# Shaping a nanobody interface against HmuV

A loop phenylalanine, with a second one close by, gives an aromatic character to the site studied here on HmuV, the hemin import ATP-binding protein of Mycobacteriales. All structures and outcomes are computed predictions, and none has been confirmed by experiment.

Target sequence: MGMRPDTTAAVQMRDVSVDRGDRRVLSEVSLRVEPGQLCAVLGPNGAGKSTLVGALSGTIALGAGSVELSGDDIAGLSPVQQARRRAVLPQEHVVGFSFTCREVVQMGRFPWNRTRRNSDDDAAVAAAMTECGVSEFSDRPFSTLSGGERARVALARVFAQETTVLVLDEPTAALDLQYQESVMELVRARVDAGAAALVIVHDLSLAASFADTTVMLDHGRVAAAGPPATTLTAQRVEQVYGVDVVAGVLDGQPVIVPRRRRN

Starting nanobody: QVQLVESGGGLVQPRGSLRLSCAASGFTSEIFVISWYRQAPGKEREMVSTILGGDSKTNYSDSVKGRFTISRDNAKNTVYLHMNSLKPEDTAVYYCNAEDLAFSPWGQGTQVTVSS

Predicted complex (target, then binder):
Amino acid sequence: MGMRPDTTAAVQMRDVSVDRGDRRVLSEVSLRVEPGQLCAVLGPNGAGKSTLVGALSGTIALGAGSVELSGDDIAGLSPVQQARRRAVLPQEHVVGFSFTCREVVQMGRFPWNRTRRNSDDDAAVAAAMTECGVSEFSDRPFSTLSGGERARVALARVFAQETTVLVLDEPTAALDLQYQESVMELVRARVDAGAAALVIVHDLSLAASFADTTVMLDHGRVAAAGPPATTLTAQRVEQVYGVDVVAGVLDGQPVIVPRRRRN
Amino acid sequence: QVQLVESGGGLVQPRGSLRLSCAASGFTSEIFVISWYRQAPGKEREMVSTILGGDSKTNYSDSVKGRFTISRDNAKNTVYLHMNSLKPEDTAVYYCNAEDLAFSPWGQGTQVTVSS
């Protein structure tokens, strides 16, 4: 269902435009994510998805428009205040090769240093590691883990931050099927418990299965927004991606795949 | 806007010392993980040392442990790498990296050359 005007969104972008050098990368982008909602952001490479994450996260300056987290304009928030409202899983992370997995997850508590919530750090770390199924790795060096195990420890770090907003930049990229499903299920469970999530994904069927709402970017603009059933149509996918697809249901689950003519 | 600027590199004799600086702007280094990495020609980038936010817990690669010390000056928003007992194999471009849960910026790097 659509947003009601008198509720506070977990994420609100209003007419956001961003320039990178002399090139406009985002043009008048608006979106809204409620608490308890998973929003999937889709689009071809170069559509502006990484810039949207940077704008929402406060790491890329806006040319125009505004971004709010739980009603607070991020322009009025310090970096630490932003980190207390949203947690980001970036596409690349370089930390943790000499640290234990527990220490990597503990980094999610750093925004709460010098606050009363700092006394909850051990409990928050333990709960996040249990939730992500990584407690058995606590004392292992992060560098010794497989890619899928690292992805779950990295997600535990995000969960330990205990924010109402999660922003995940391609969290399933380069993972096999088992770990891809595991990551999305963990995010879905946190959203079902009341968090809001904005997730960059490339797999259309994955987005259709897990998202409450989708935003499809094309050339820095919102080409479509709304429930997956209304946005992830074969016609829309062809318009935006230039690919003929088949959209249907297999065993109760949405499937969107390229149409292939091998016969 | 978040930036990291490295400085302090140069040419030094074996067993000499250098201090590298990583100046942060646009964020408070106190709450982030700051790491020094290095990359020798034709080799992959490797971690040298890390300092955590908050309690300033430190970590070092085995190749530099006992010779290098990482520290933080919160008043200057700057992280230092004190390099002692330098060896020719320490020759590399040294990069600092800040990690918070939103982004992972890198500096431009500073060259350290230990003459053989």

Numbering is sequential along each chain and follows no antibody scheme. The phenylalanine is target F99, which initially meets the binder's CDR2. Each candidate is compared with the parent sequence, meaning the best design so far.

## 1. L52→I/L101→F

Binder L52, in CDR2, rests on target F99 and F110. L101, in CDR3, pairs its backbone with that of target V88 and touches G108, R157 and Q161. The candidate ranks about the same, so the parent sequence stands. I52 keeps both aromatic partners, while F101 loses the backbone bond and meets target V95, M107 and R157. Gains and losses may cancel.

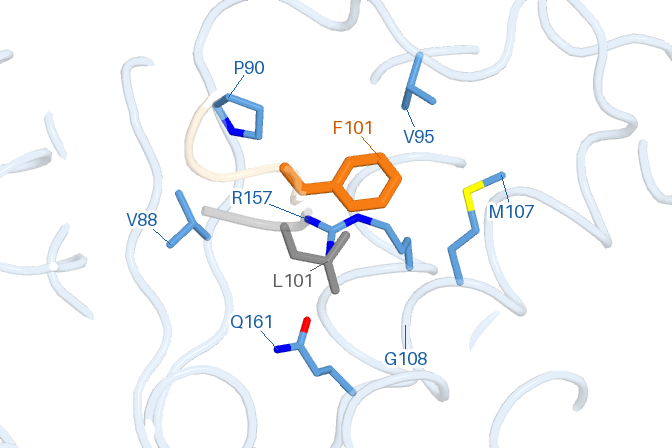
L101→F near target V88, V95, M107 and R157, with the old side chain gray, the new one orange and target residues blue. Throughout, dashed lines are the polar contacts of just the one model drawn; some don't hold up in repeat predictions, and the text doesn't count them.

## 2. F103→Y

In CDR3, binder F103 lies against target T59. The tyrosine variant is a better predicted binder and becomes the parent sequence. Y103 still touches T59, and binder L101 loses target G108, so the contacts do not explain the gain.

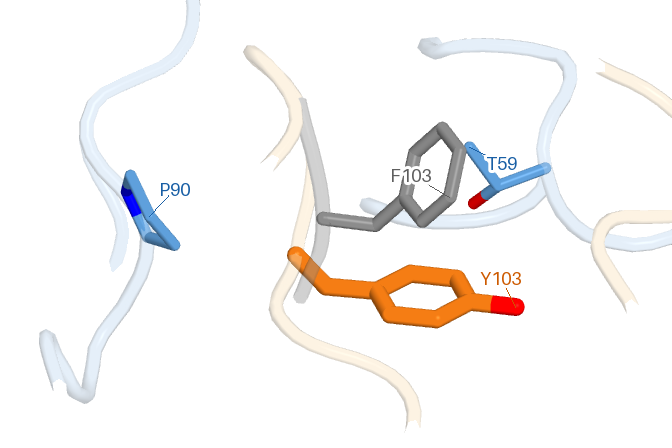
F103→Y beside target T59 and P90.

## 3. T58→W/A102→P/S104→F

Binder T58, in CDR2, has no lasting contact. In CDR3, A102 touches target V88, and S104 grazes E92 and V94. The predicted effect is positive, and all three mutations are kept.

The nanobody shifts. P102 meets target S57 and V88 and bonds through its backbone to T59, while W58 and F104 only brush F99 and T59, respectively. Binder Y103 moves from target T59 to V53 and P90. Proline may help by stiffening the loop, but no mutation is isolated.

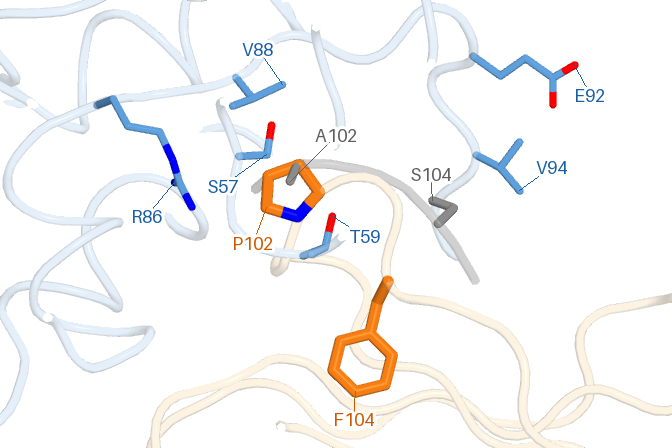
A102→P/S104→F among target S57, T59, V88, E92 and V94.

## 4. S56→G/Y103→G

Binder S56, in CDR2, lacks a regular partner. Y103 now sits against target V53, P90 and D169, hydrogen-bonding to D169 and the Q91 backbone. The calculation strongly disfavors this candidate, which is dropped. No reliable binding arrangement emerges. Losing the tyrosine's ring and hydroxyl is the likely cause, although either glycine could also loosen its loop.

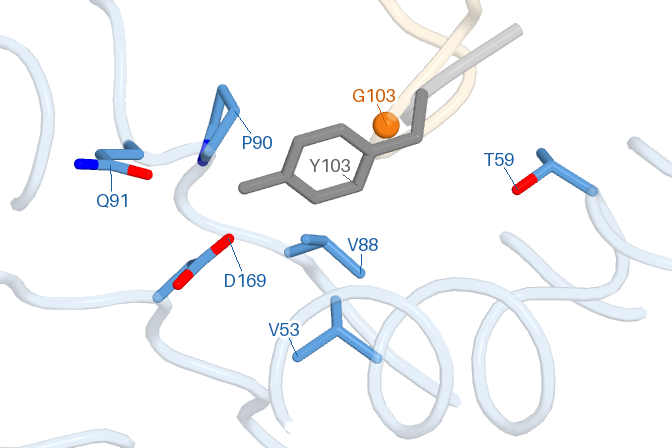
Y103→G with target V53, P90, Q91 and D169.

## 5. G53→Q

Binder G53, in CDR2, lies just within reach of target F110 and N113. Glutamine ranks better and is carried forward. It makes no persistent contact yet, so the benefit may be indirect. In CDR1, F27 gains target S78, and E30 trades its salt bridge with R114 for hydrogen bonds to S78 and the V80 backbone.

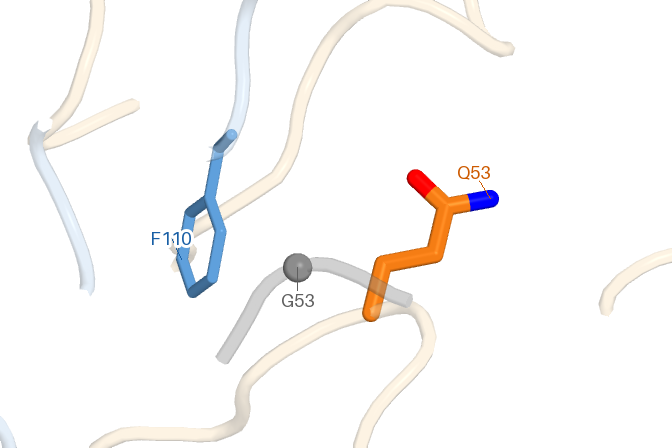
G53→Q near target F110.

## 6. S29→V/D100→Q

Neither S29 in CDR1 nor D100 in CDR3 engages the target consistently. The double mutant is superior by the score and becomes the parent sequence. V29 remains free, but Q100 hydrogen-bonds to the backbone of target M107 and leans on F110, and binder E30 regains its salt bridge. A longer, neutral amide plausibly suits this nonpolar patch better than a carboxylate, though V29 may contribute.

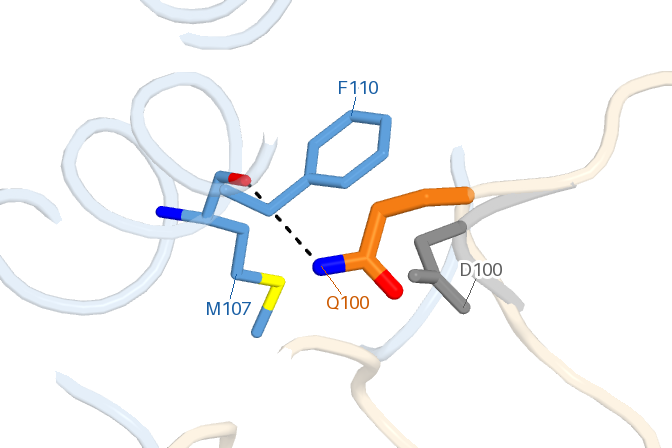
D100→Q beside target M107 and F110.

## 7. F32→Y/Q53→G/F104→A

Binder F32, in CDR1, contacts target V80 and F110. Q53 by now bonds to the backbone of target Q106, and F104 skims T59. This candidate is a far poorer predicted binder and is discarded. The nanobody moves, leaving Y32 grazing target R86, G53 grazing F110 and A104 without a partner. Lost aromatic packing and the lost backbone bond could both matter.

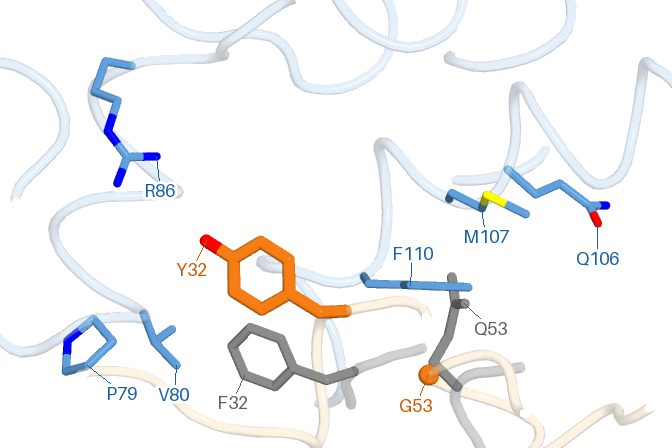
F32→Y/Q53→G with target V80, R86, Q106 and F110.

## 8. T50→N

Binder T50, in CDR2, nestles against target V95 and F99. The predicted effect is negative, so threonine stays. N50 retains only F99, and binder Q100 loses its bond to the target M107 backbone. Threonine's methyl group probably fits these hydrophobic neighbors better than a polar amide does.

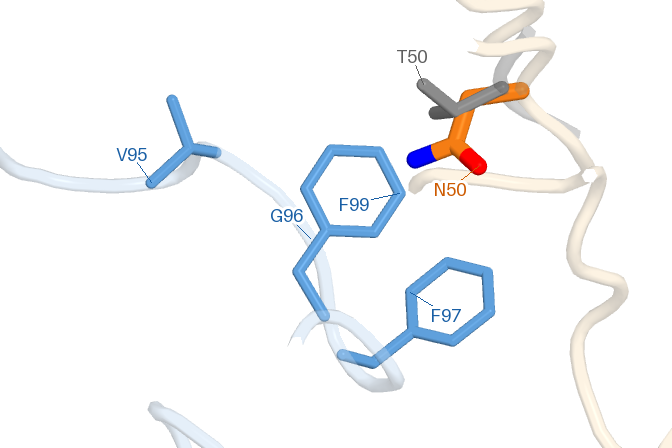
T50→N beside target V95, G96, F97 and F99.

## 9. Q53→G/Q100→N/F104→A

Binder Q53 and Q100 bond to the target backbone at Q106 and M107, respectively, while F104 lightly touches T59. The combination ranks far worse and is not kept. G53 and A104 hold no contact, and N100 stays on target F110 without the hydrogen bond. Asparagine may be too short to reach, but Q53→G/F104→A also appears in candidate 7 and could account for much of the loss.

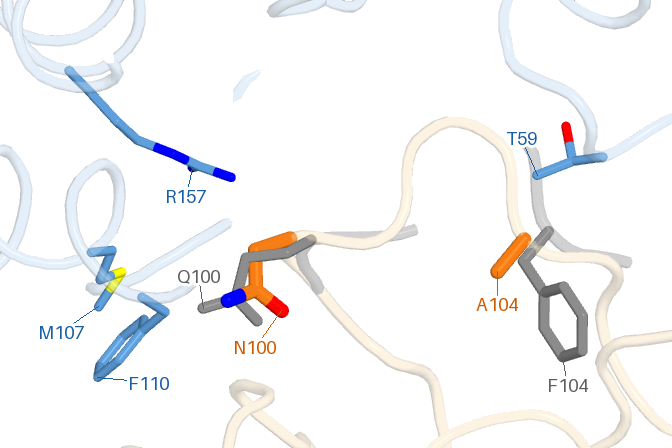
Q100→N/F104→A with target T59, M107 and F110.

## 10. F27→Y/L52→F

Binder F27, in CDR1, touches target P79, and L52 now lies among F99, E103 and M107. Far inferior by the score, the candidate is set aside. Y27 adds packing and a hydrogen bond to the backbone of target V80, yet F52 loses M107, and binder Q100 loses its bond there. The larger ring at 52 may disturb this patch, though Y27 could share the blame.

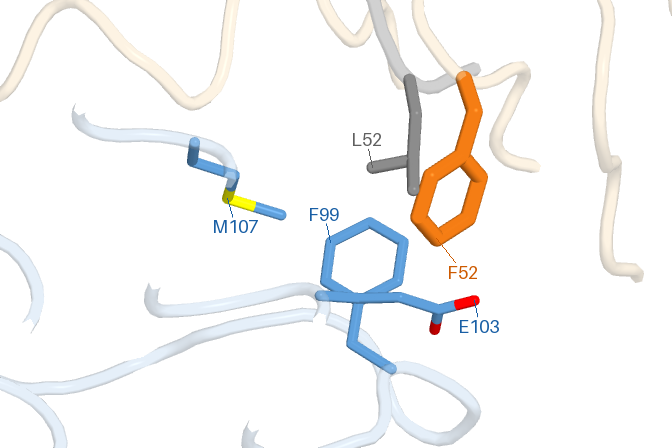
L52→F among target F99, E103 and M107.

## 11. G26→S/L52→I

Binder G26, in CDR1, has marginal contact with target P79, while L52 meets F99, E103 and M107. The predicted effect is strongly negative, and the parent sequence is retained. The nanobody cannot be placed with confidence. Because L52→I is tolerated in candidate 1, suspicion falls on losing the glycine, although that comparison involves a different background.

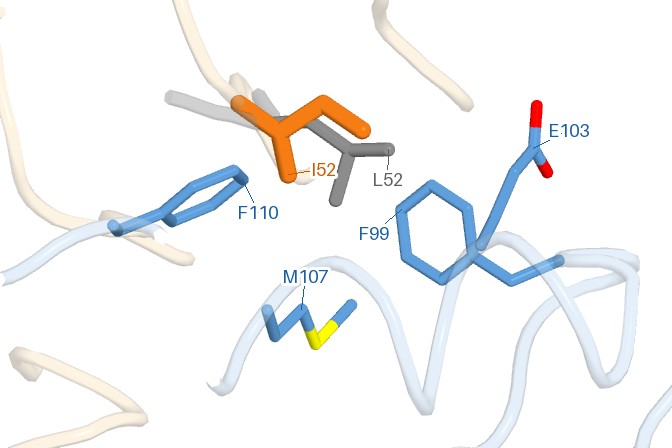
L52→I with target F99, E103, M107 and F110.

## 12. G26→L/Y103→W

Binder G26 borders target P79, and Y103 holds its hydrogen bonds to target Q91 and D169. This pair is heavily disfavored by the calculation and is rejected. L26 still only brushes P79. W103 spreads over target S50, T51, V53, G54 and I60 but forms neither bond. Broader packing may be a poor substitute for those bonds, or position 26 may need glycine's backbone freedom.

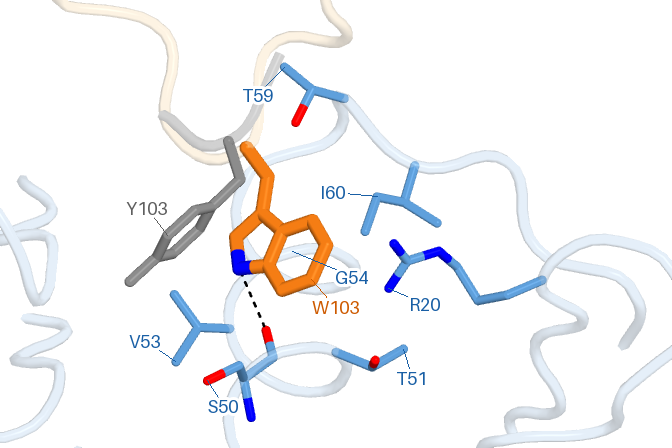
Y103→W near target S50, T51, V53, G54 and I60.

## 13. Y103→S/F104→G

Binder Y103 occupies the site formed by target V53, P90, Q91 and D169, with F104 at the edge of T59. The result is a much poorer predicted binder, and neither mutation is kept. S103 scarcely reaches T59, and G104 has no stable contact. A hydroxyl seems insufficient without a ring to position it, though removing F104 may add to the cost.

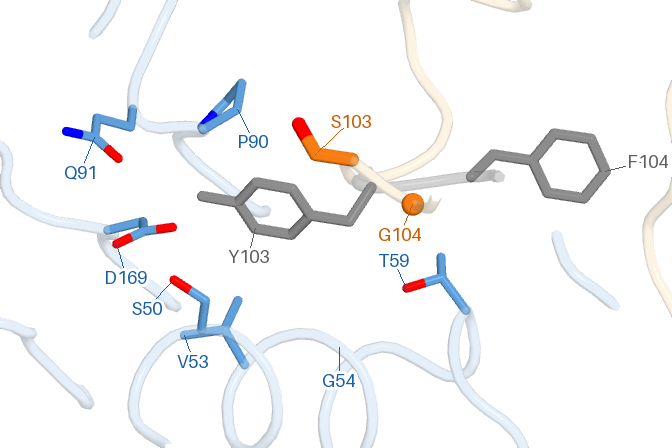
Y103→S/F104→G with target V53, T59, P90, Q91 and D169.

## 14. D55→S/N59→D/P102→S

In CDR2, binder D55 has no consistent partner, and N59 rests on target S98 and F99. P102 contacts target S57, T59 and V88. The calculation favors this candidate, and all three mutations are adopted.

S55 stays free, while D59 packs against target F97 and F99 and hydrogen-bonds to both the side chain and backbone of S98. S102 keeps V88 and the backbone bond to T59, so those contacts do not require proline. The carboxylate's ability to accept hydrogen bonds is a plausible source of the gain, but D59 is not tested alone.

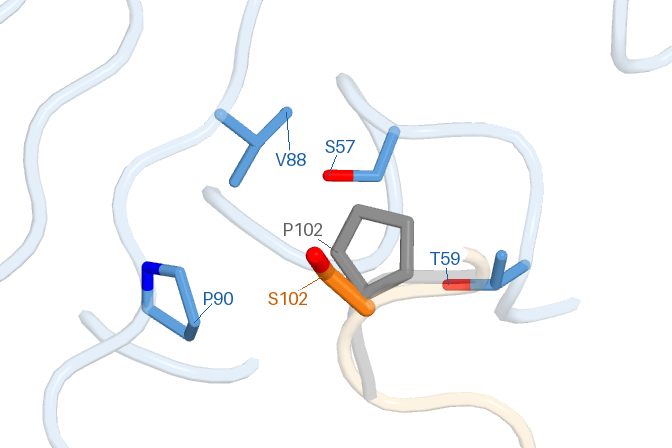
P102→S beside target S57, T59, V88 and P90.

## The resulting design

Candidate 14 is the best overall. It ranks far better than the starting nanobody, and its interface is predicted with confidence.

Final sequence: QVQLVESGGGLVQPRGSLRLSCAASGFTVEIFVISWYRQAPGKEREMVSTILQGSSKWDYSDSVKGRFTISRDNAKNTVYLHMNSLKPEDTAVYYCNAEQLSYFPWGQGTQVTVSS

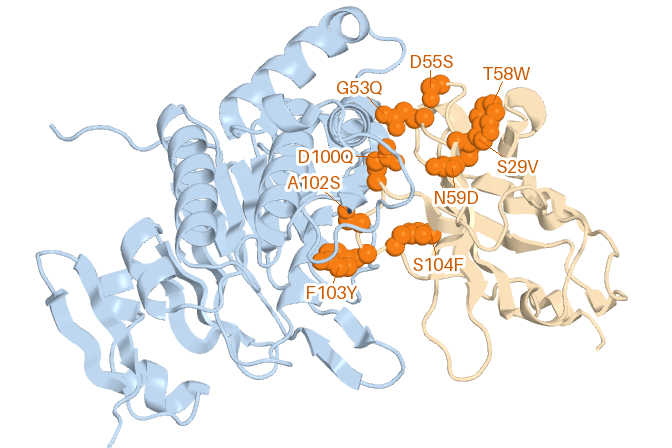
The final complex, with the target pale blue, the binder pale orange and side chains that differ from the start as orange spheres.

The predictions favor a binder that combines hydrophobic packing with hydrogen bonds to the target's backbone. Single mutations support three binder choices: tyrosine at 103, which ultimately reaches target Q91 and D169; glutamine at 53, which comes to bond with Q106 and M107; and threonine over asparagine at 50, against the loop carrying F99.

Combined mutations suggest, less directly, glutamine at binder position 100 for target M107 and F110, aspartate at 59 for S98, leucine at 52 for F99, and phenylalanine at 32 for V80 and F110. Salt bridges from binder E30 and K57 to target R114 and E103 also appear, although neither is tested by mutation.

The predictions disfavor candidates that shrink or enlarge binder Y103, replace G26, pair an aromatic residue at 52 with Y27, or strip the side chains from Q53 and F104 together. Each of these warnings rests on mutations made in combination.